Mutating an antibody Fv against a bacterial globin domain

The target was a globin domain-containing protein from Gammaproteobacteria, possibly one domain of a longer chain.

Target sequence: MGITRDSKMIDKALIENSFEQAAETLGDITPLVYEQFFAQFPEAEELFNIKGPQFNADLKNKMVSDALYTFMEYLDTPEEVEIVFKYTIPQHVDLNIPMKYFTGLLSAVAQVVCDTTPDQDKAATSASWSALLAKFDALVVKYSTE

Starting Fv: VH: QVQLQESGAELVRPGASVKLSCKASGYSIIISNMNWVKQRPGQGLEWIGNIYPYSGYTNYNQKFKDKATLTVDKSSNTAYIQLSSPTSEDSAVYYCTRLSVIRQYWGQGTTLTVSA VL: DIQLTQSPALMSASPGEKVTMTCSASSSVNYMYWYQQKPRSSPKPWIYLTSLLRSGVPARFSGSGSGTSYSLTISSMEAEDAATYYCQQLYSTPFTFGGGTKLELK

Predicted starting complex, target first:
């Protein structure tokens, strides 16, 4: 009894504040998210070479924007994110897009934001981001195995 | 306060496998990458490889792919490097590091000595 | 693999002198990272994202560069600046280091 969510709780304020601090400190974090993601998955850049450099740059920006919006949407309306994943994850599977890139991009956003967080706040902030990523990973598993 | 605490100095015989550890505190290793770096006495720094605990993926410097194995234990927030068939060439300080585009943290280093 | 070449390998400077050392990459990267290492100590993160100083790094240090050419500058040498400086790229694995520039007090 008592504390029912303390071990896996997503602290909405910590997530929102950490993103705001990262944006305030770094400005547009999108280029740094790309740097982090492609350092881990250099072969993933090949997936963006479909229609030439300008289109590929737009697609990269759209994917990071979509990840950011999805995190923020989850904080307010997690049921809406589940509905979106229910439809979009199978579409990605049908297109043979590896799920490791899907979750890898989400993880890259979390890494950039948490690494910007001051050390005194980093333990609590990183725990919340880790819990958020775990929720997203569970949705990916749920809808990629249908 | 973020800290990477590495295991103590090791003295091993040639061929005796050795496993070094790095315990992180002050942040969750799950959303991190963990890297290992080798420095021989009076020499420069060599990146050995890394592991991404969230996905489990590893990347190795080609020089070390048959020497080093990187693992993590998420529940103890601890990363490991195992060195197979050590020789005198493996005598060095081994650092665990978090290396991200924004922040770098380094452990204090573990001295490994491979005796003759 | 991206090779990083630091120049010079060894240099000396008197107190008050301006010091500049370079790091050249074999192919383009977006950012460069710098470490200070003193004997029997771990490398200390010093400069990140090419030009941003880590907390506690004196303001006499600066970093600059783009593409394949990067530098670290000390505007006025002080005795405690004697150390070996390494550059590193985090653009693609393997995350290579430069060979180091050993800076000695003259």
């Amino acid at each position: 009894m008592g504390i029912t969510r303390d071990s896996k709780m997503i602290d909405k304020a910590l997530i929102e504040n950490s993103f705001e601090q990262a944006a305030e400190t770094l400005g547009d974090i999108t280029p740094l998210v790309y740097e982090q993601f492609f350092a881990q998955f250099p072969e993933a850049e090949e997936l963006f070479n479909i229609k030439g450099p300008q289109f590929n740059a737009d697609l990269k920006n759209k994917m990071v924007s979509d990840a950011l919006y999805t995190f923020m949407e989850y904080l307010d309306t997690p049921e809406e994110v589940e509905i979106v994943f229910k439809y979009t994850i199978p579409q990605h599977v049908d297109l043979n897009i590896p799920m490791k890139y899907f979750t890898g991009l989400l993880s890259a956003v979390a890494q950039v934001v948490c690494d910007t967080t001051p050390d005194q706040d980093k333990a609590a902030t990183s725990a919340s981001w880790s819990a958020l990523l775990a929720k997203f990973d569970a949705l990916v598993v749920k809808y990629s195995t249908e | 306060q973020v800290q990477l605490q590495e295991s103590g100095a090791e003295l091993v015989r040639p061929g005796a496998s050795v496993k070094l550890s790095c315990k992180a505190s002050g942040y969750s290793i799950i959303i991190s990458n963990m890297n290992w770096v080798k420095q021989r006495p009076g020499q420069g720094l060599e990146w050995i490889g890394n592991i991404y605990p969230y996905s489990g993926y590893t990347n190795y410097n080609q020089k070390f792919k048959d020497k080093a194995t990187l693992t993590v234990d998420k529940s103890s927030n601890t990363a490991y490097i195992q060195l197979s068939s050590p020789t005198s060439e493996d005598s060095a300080v081994y650092y665990c590091t978090r290396l991200s585009v924004i922040r770098q943290y380094w452990g204090q280093g573990t001295t490994l000595t491979v005796s003759a | 693999d991206i090779q990083l070449t630091q120049s010079p390998a060894l240099m000396s400077a008197s107190p008050g002198e301006k010091v500049t050392m370079t790091c050249s990459a074999s192919s383009s990267v977006n950012y460069m990272y710098w470490y200070q290492q003193k004997p029997r100590s771990s490398p200390k993160p010093w400069i990140y994202l090419t030009s941003l100083l880590r907390s506690g790094v004196p303001a006499r240090f600066s970093g600059s560069g783009s593409g394949t050419s990067y530098s670290l500058t000390i505007s006025s040498m002080e005795a405690e600046d004697a150390a070996t400086y390494y550059c590193q790229q985090l653009y693609s694995t393997p995350f290579t280091f430069g060979g180091g520039t050993k800076l000695e007090l003259k």

The site was almost entirely helical, spanning parts of target T25 to F41 and T103 to D137. It mixed acidic residues (E35, D115, D119) with hydrophobic ones (L26, L32, F41, L133). Nothing was measured at the bench; all structures and outcomes were computed. Numbering is sequential along each chain, and antibody residues are marked heavy or light.

Step 1. The starting Fv, as the first baseline, received heavy Y27E/V101Y. Heavy Y27 had rested against target K122, while heavy V101 touched target E35 and Q36 and hydrogen-bonded to Q36 through its backbone. The predicted effect was strongly negative, with no reliable placement of the antibody. Tyrosine may have been too bulky for the valine's spot, but neither mutation was tested alone.

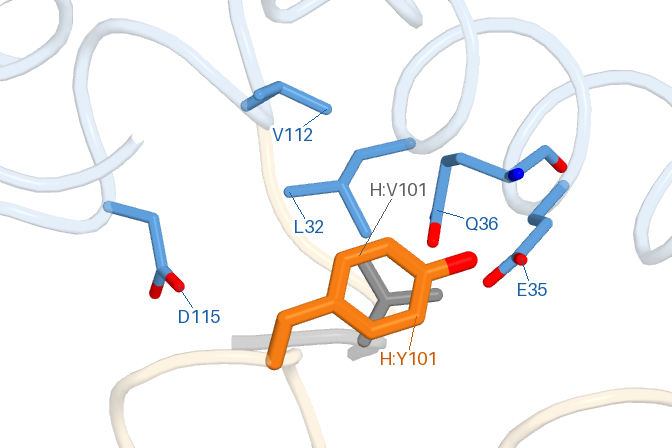
Heavy V101Y is shown with the old side chain gray, the new one orange, and target residues including E35 and Q36 blue. Throughout, dashed lines are the polar contacts of just the one model drawn; the discussion ignores those that don't recur across predictions.

Step 2. Heavy Y54F/S100N altered two hydroxyl-bearing residues. Heavy Y54 had contacted target T103, S107, L133 and D137 and hydrogen-bonded to the L133 backbone; heavy S100 had hydrogen-bonded to target D115. The pair was predicted to be very harmful. No credible complex emerged, and disruption of either bond could have contributed.

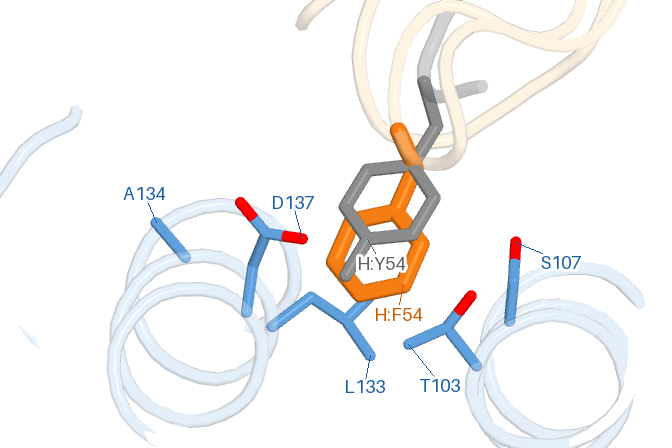
Heavy Y54F is shown with target T103, S107, L133 and D137.

Step 3. Heavy S100P replaced only the serine bonded to target D115. Its predicted effect was strongly negative, and the binding geometry became uncertain. Proline lacks a hydroxyl and restricts the backbone, so it probably cost the bond, the shape of CDR-H3, or both.

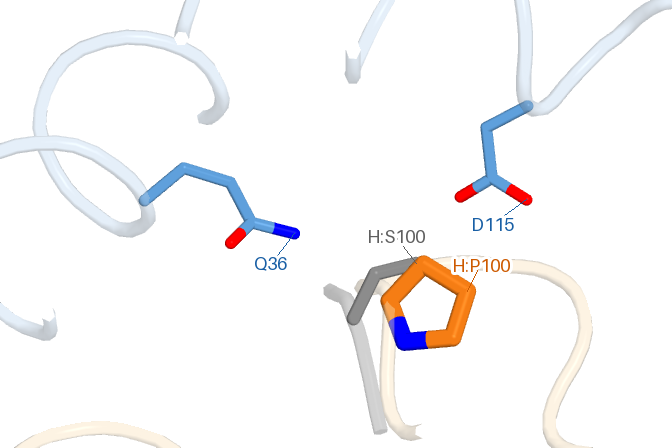
Heavy S100P appears beside target Q36 and D115.

Step 4. Heavy Y27K and light Y91I replaced tyrosines lying against target K122 and E35, respectively. This was predicted to be very harmful, leaving no dependable pose. Repulsion between the new lysine and target K122 was one possible cause, and loss of either ring another.

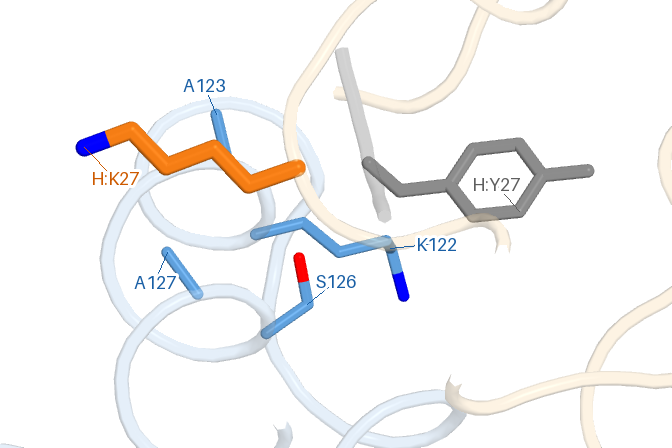
Heavy Y27K, laid onto the baseline pose, is shown near target K122, A123 and S126.

Step 5. Heavy I31V shortened a CDR-H1 side chain nestled among target C114, S126, W129, S130 and L133. It was predicted to be harmless but brought no gain, so the baseline stood. Valine lost target L133 and picked up A110, suggesting that this patch accepted a slightly smaller aliphatic group.

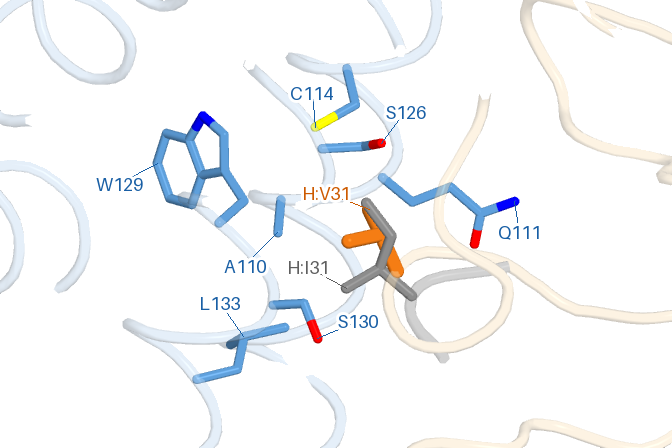
Heavy I31V is shown among target A110, C114, W129 and L133.

Step 6. Heavy I102Y enlarged a CDR-H3 residue that touched target L26 and D115. The predicted effect was positive, and this became the baseline. Tyrosine kept both contacts and added target T116, while heavy I31 exchanged target L133 for Q111. The ring probably covered more of this partly hydrophobic, partly polar surface.

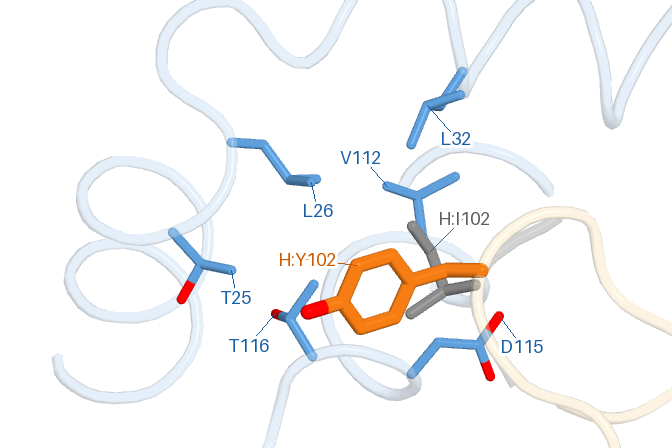
Heavy I102Y is drawn with target L26, D115 and T116.

Step 7. Heavy Y102E put a carboxylate where the ring had met target L26, D115 and T116. It was predicted to be very harmful, and the antibody could not be placed with confidence. Glutamate likely gave up the ring's packing while repelling target D115.

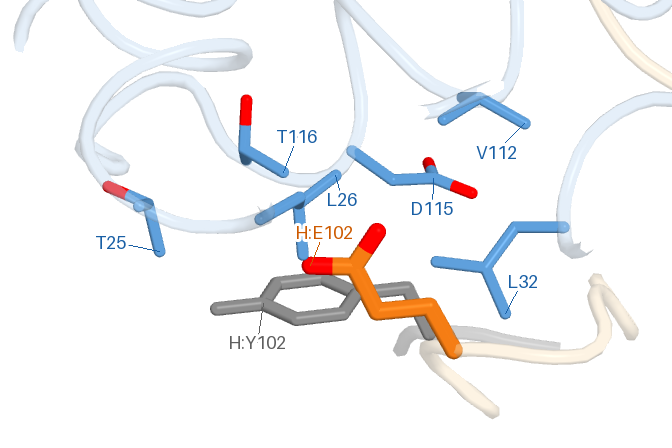
Heavy Y102E is shown beside target L26, D115 and T116.

Step 8. Heavy I31R/Y57N changed the isoleucine contacting target A110, Q111, C114, S126, W129 and S130, and a CDR-H2 tyrosine against target Q40 and F41. The predicted effect was strongly negative, with no trustworthy pose. A long, charged arginine plausibly fitted the isoleucine's niche poorly, though the asparagine may also have mattered.

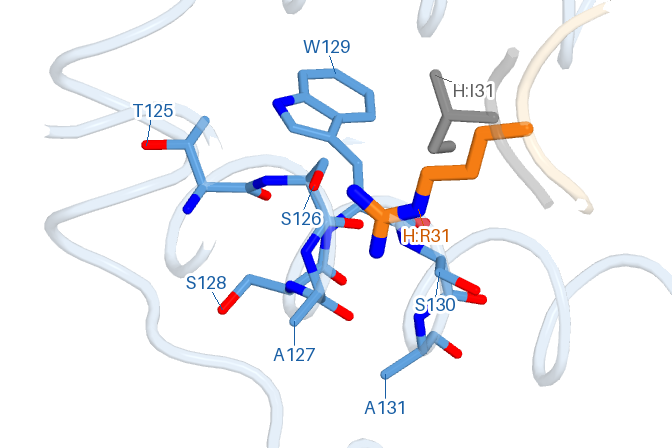
Heavy I31R, laid onto the baseline pose, appears with target S126, W129 and S130.

Step 9. Heavy Y52S/Y102H replaced one tyrosine touching target Q40 and another touching target L26, D115 and T116. Together they were predicted to be very harmful, and no clear binding mode remained. Both replacements were smaller, so lost packing at either position could have been responsible.

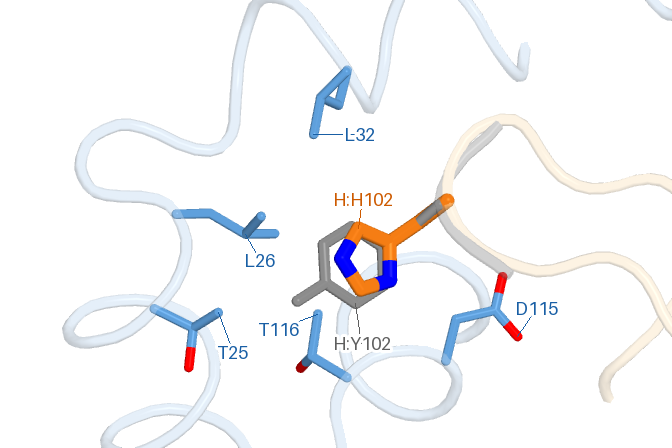
Heavy Y102H is drawn near target L26, D115 and T116.

Step 10. Heavy S55E and light Y91K changed two peripheral residues. Heavy S55 had only grazed target Q40, and light Y91 by now only brushed target E35, A39 and E45. The pair was predicted to be helpful, and both joined the baseline. Heavy E55 hydrogen-bonded to target S107, light K91 made slight contact with target E35, F38 and A39, and heavy I31 lost target A110, Q111 and W129. Glutamate's longer reach or a positive charge near target E35 could have explained the gain.

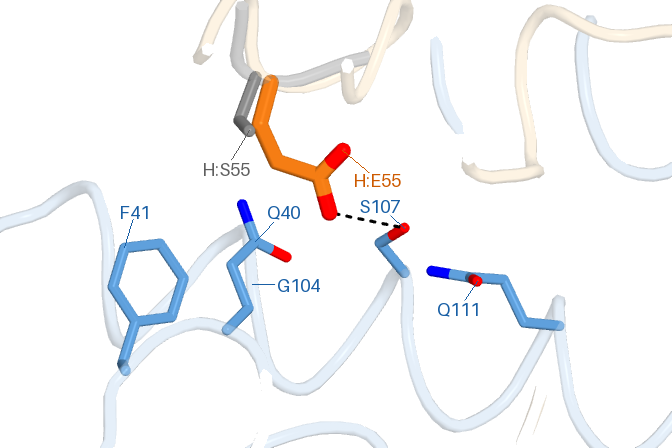
Heavy S55E is shown with target Q40, F41 and S107.

Step 11. Heavy Y54F/Y57M changed two CDR-H2 tyrosines. Heavy Y54 had lain against target S107, L133 and D137, bonding to the L133 backbone, and heavy Y57 had touched target F41. The predicted effect was positive, and both mutations were carried forward. Heavy F54 kept the packing without the bond, and heavy M57 contacted target Q40 and F41. Heavy R103 lost its salt bridge to target D119 but also its proximity to like-charged K122. Flexible methionine may have fitted better. The hydroxyl at heavy 54 appeared dispensable, which cast suspicion on heavy S100N in step 2.

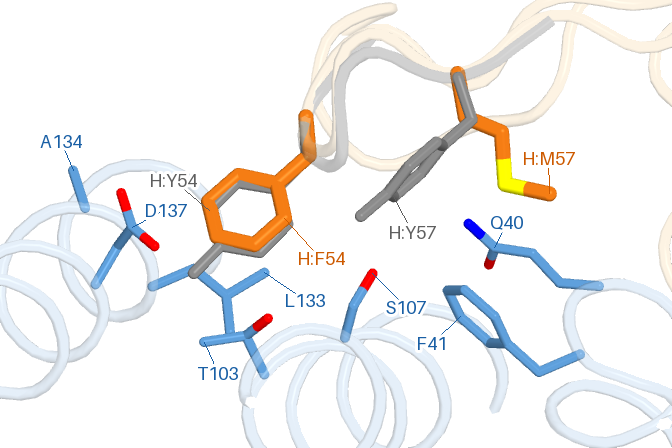
Heavy Y54F/Y57M is shown with target Q40, F41, S107, L133 and D137.

Step 12. Heavy E55L and light Y31G removed the group bonded to target S107 and a ring resting on target L32 and E35. The predicted effect was strongly negative. The antibody shifted, leaving heavy L55 loosely near target D28, T30, N61, V64 and S65, and light G31 without a stable contact. Heavy I30 and I31 both lost target S130, and heavy I31 also lost target C114. Either original residue may have helped hold the orientation.

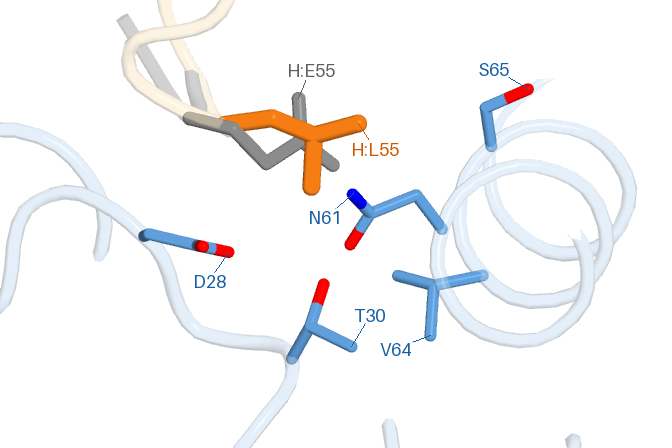
Heavy E55L is shown with target D28, T30 and N61, with the baseline antibody laid onto the variant's pose.

Step 13. Heavy Y52E/V101D introduced two acids. Heavy Y52 had touched target Q40, and heavy V101 had met target L32, E35 and Q36, with its backbone bonded to Q36. The combination was predicted to be very harmful and gave no convincing complex. Aspartate near target E35 and D115 was plausibly repelled, although its effect was not isolated.

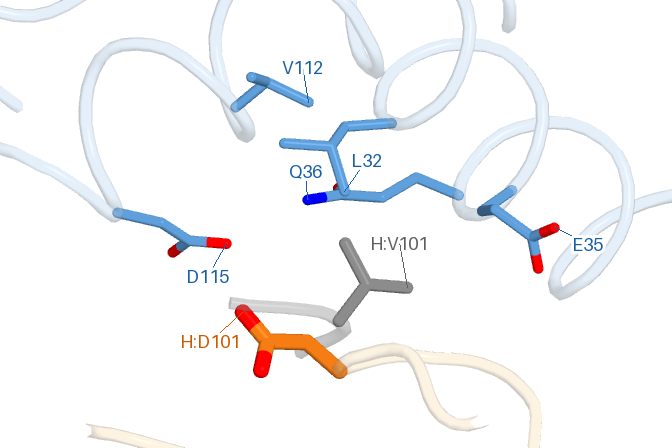
Heavy V101D appears among target L32, E35, Q36 and D115.

Step 14. Heavy I31M/Y102I lengthened the residue against target C114, S126, S130 and L133, and restored isoleucine where tyrosine covered target T25, L26, D115 and T116. The predicted effect was negative. Heavy M31 added target Q111 and W129, but heavy I102 kept only target D115, and a few contacts changed elsewhere. In light of step 6, losing the ring was the likelier cause.

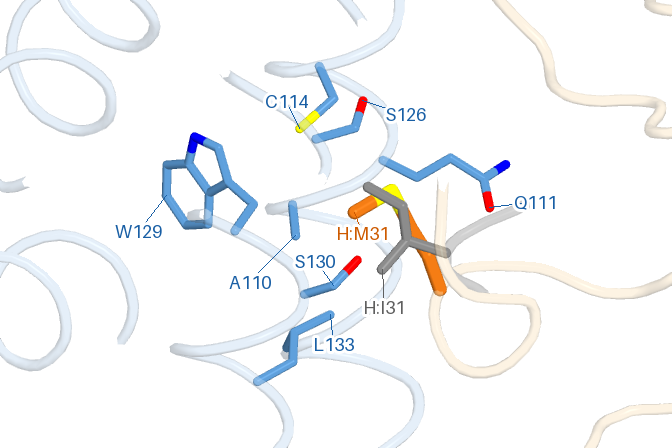
Heavy I31M is drawn with target Q111, C114, W129 and L133.

Step 15. Heavy G26D/Y27H changed a glycine sharing a backbone hydrogen bond with target A123 and the tyrosine against target K122. The predicted effect was about neutral, and the baseline was kept. Both interactions persisted, probably because the bond needed no side chain and histidine still offered a ring. Heavy V2 lost target D119, while heavy R103 regained its salt bridge to that residue along with its proximity to target K122.

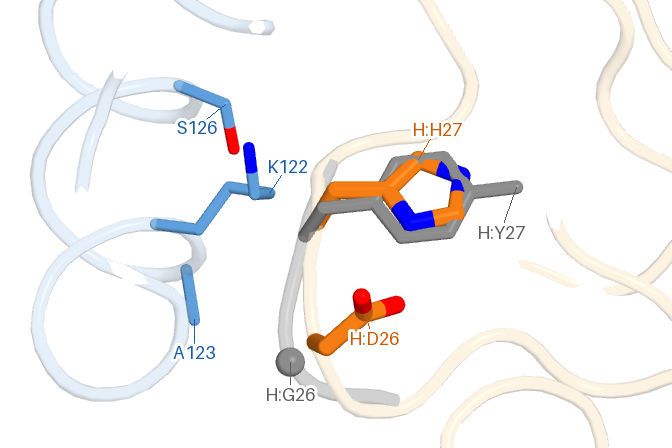
Heavy G26D/Y27H is shown beside target K122, A123 and S126.

The best design came from step 11 and carried heavy Y54F/S55E/Y57M/I102Y and light Y91K. It was predicted to bind far better than the starting Fv, and its interface was modelled with confidence.

Final Fv: VH: QVQLQESGAELVRPGASVKLSCKASGYSIIISNMNWVKQRPGQGLEWIGNIYPFEGMTNYNQKFKDKATLTVDKSSNTAYIQLSSPTSEDSAVYYCTRLSVYRQYWGQGTTLTVSA VL: DIQLTQSPALMSASPGEKVTMTCSASSSVNYMYWYQQKPRSSPKPWIYLTSLLRSGVPARFSGSGSGTSYSLTISSMEAEDAATYYCQQLKSTPFTFGGGTKLELK

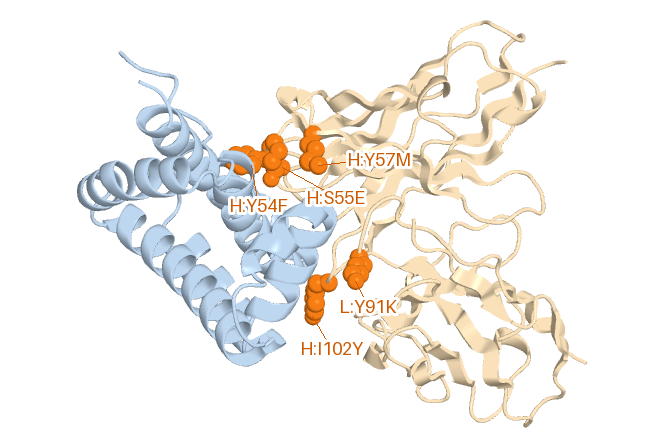
The whole final complex is shown with the target pale blue, the antibody pale orange, and side chains differing from the start as orange spheres.

The predictions favored a CDR-H3 built around target D115, with a salt bridge from heavy R98, a hydrogen bond from heavy S100, a compact valine at heavy 101 and tyrosine at heavy 102. That tyrosine was the only gain traced to a single mutation. They also favored a modest aliphatic residue at heavy 31, a ring at heavy 54 against target L133, and retained rings at heavy 27, heavy 52 and light 31, though these three were only changed in pairs. Heavy E55 with light K91, and heavy F54 with heavy M57, were likewise supported only together.

The predictions most clearly disfavored proline at heavy 100 and glutamate at heavy 102. Paired mutations also argued, less firmly, against asparagine at heavy 100, bulk or an acid at heavy 101, and charged side chains at heavy 27 or 31.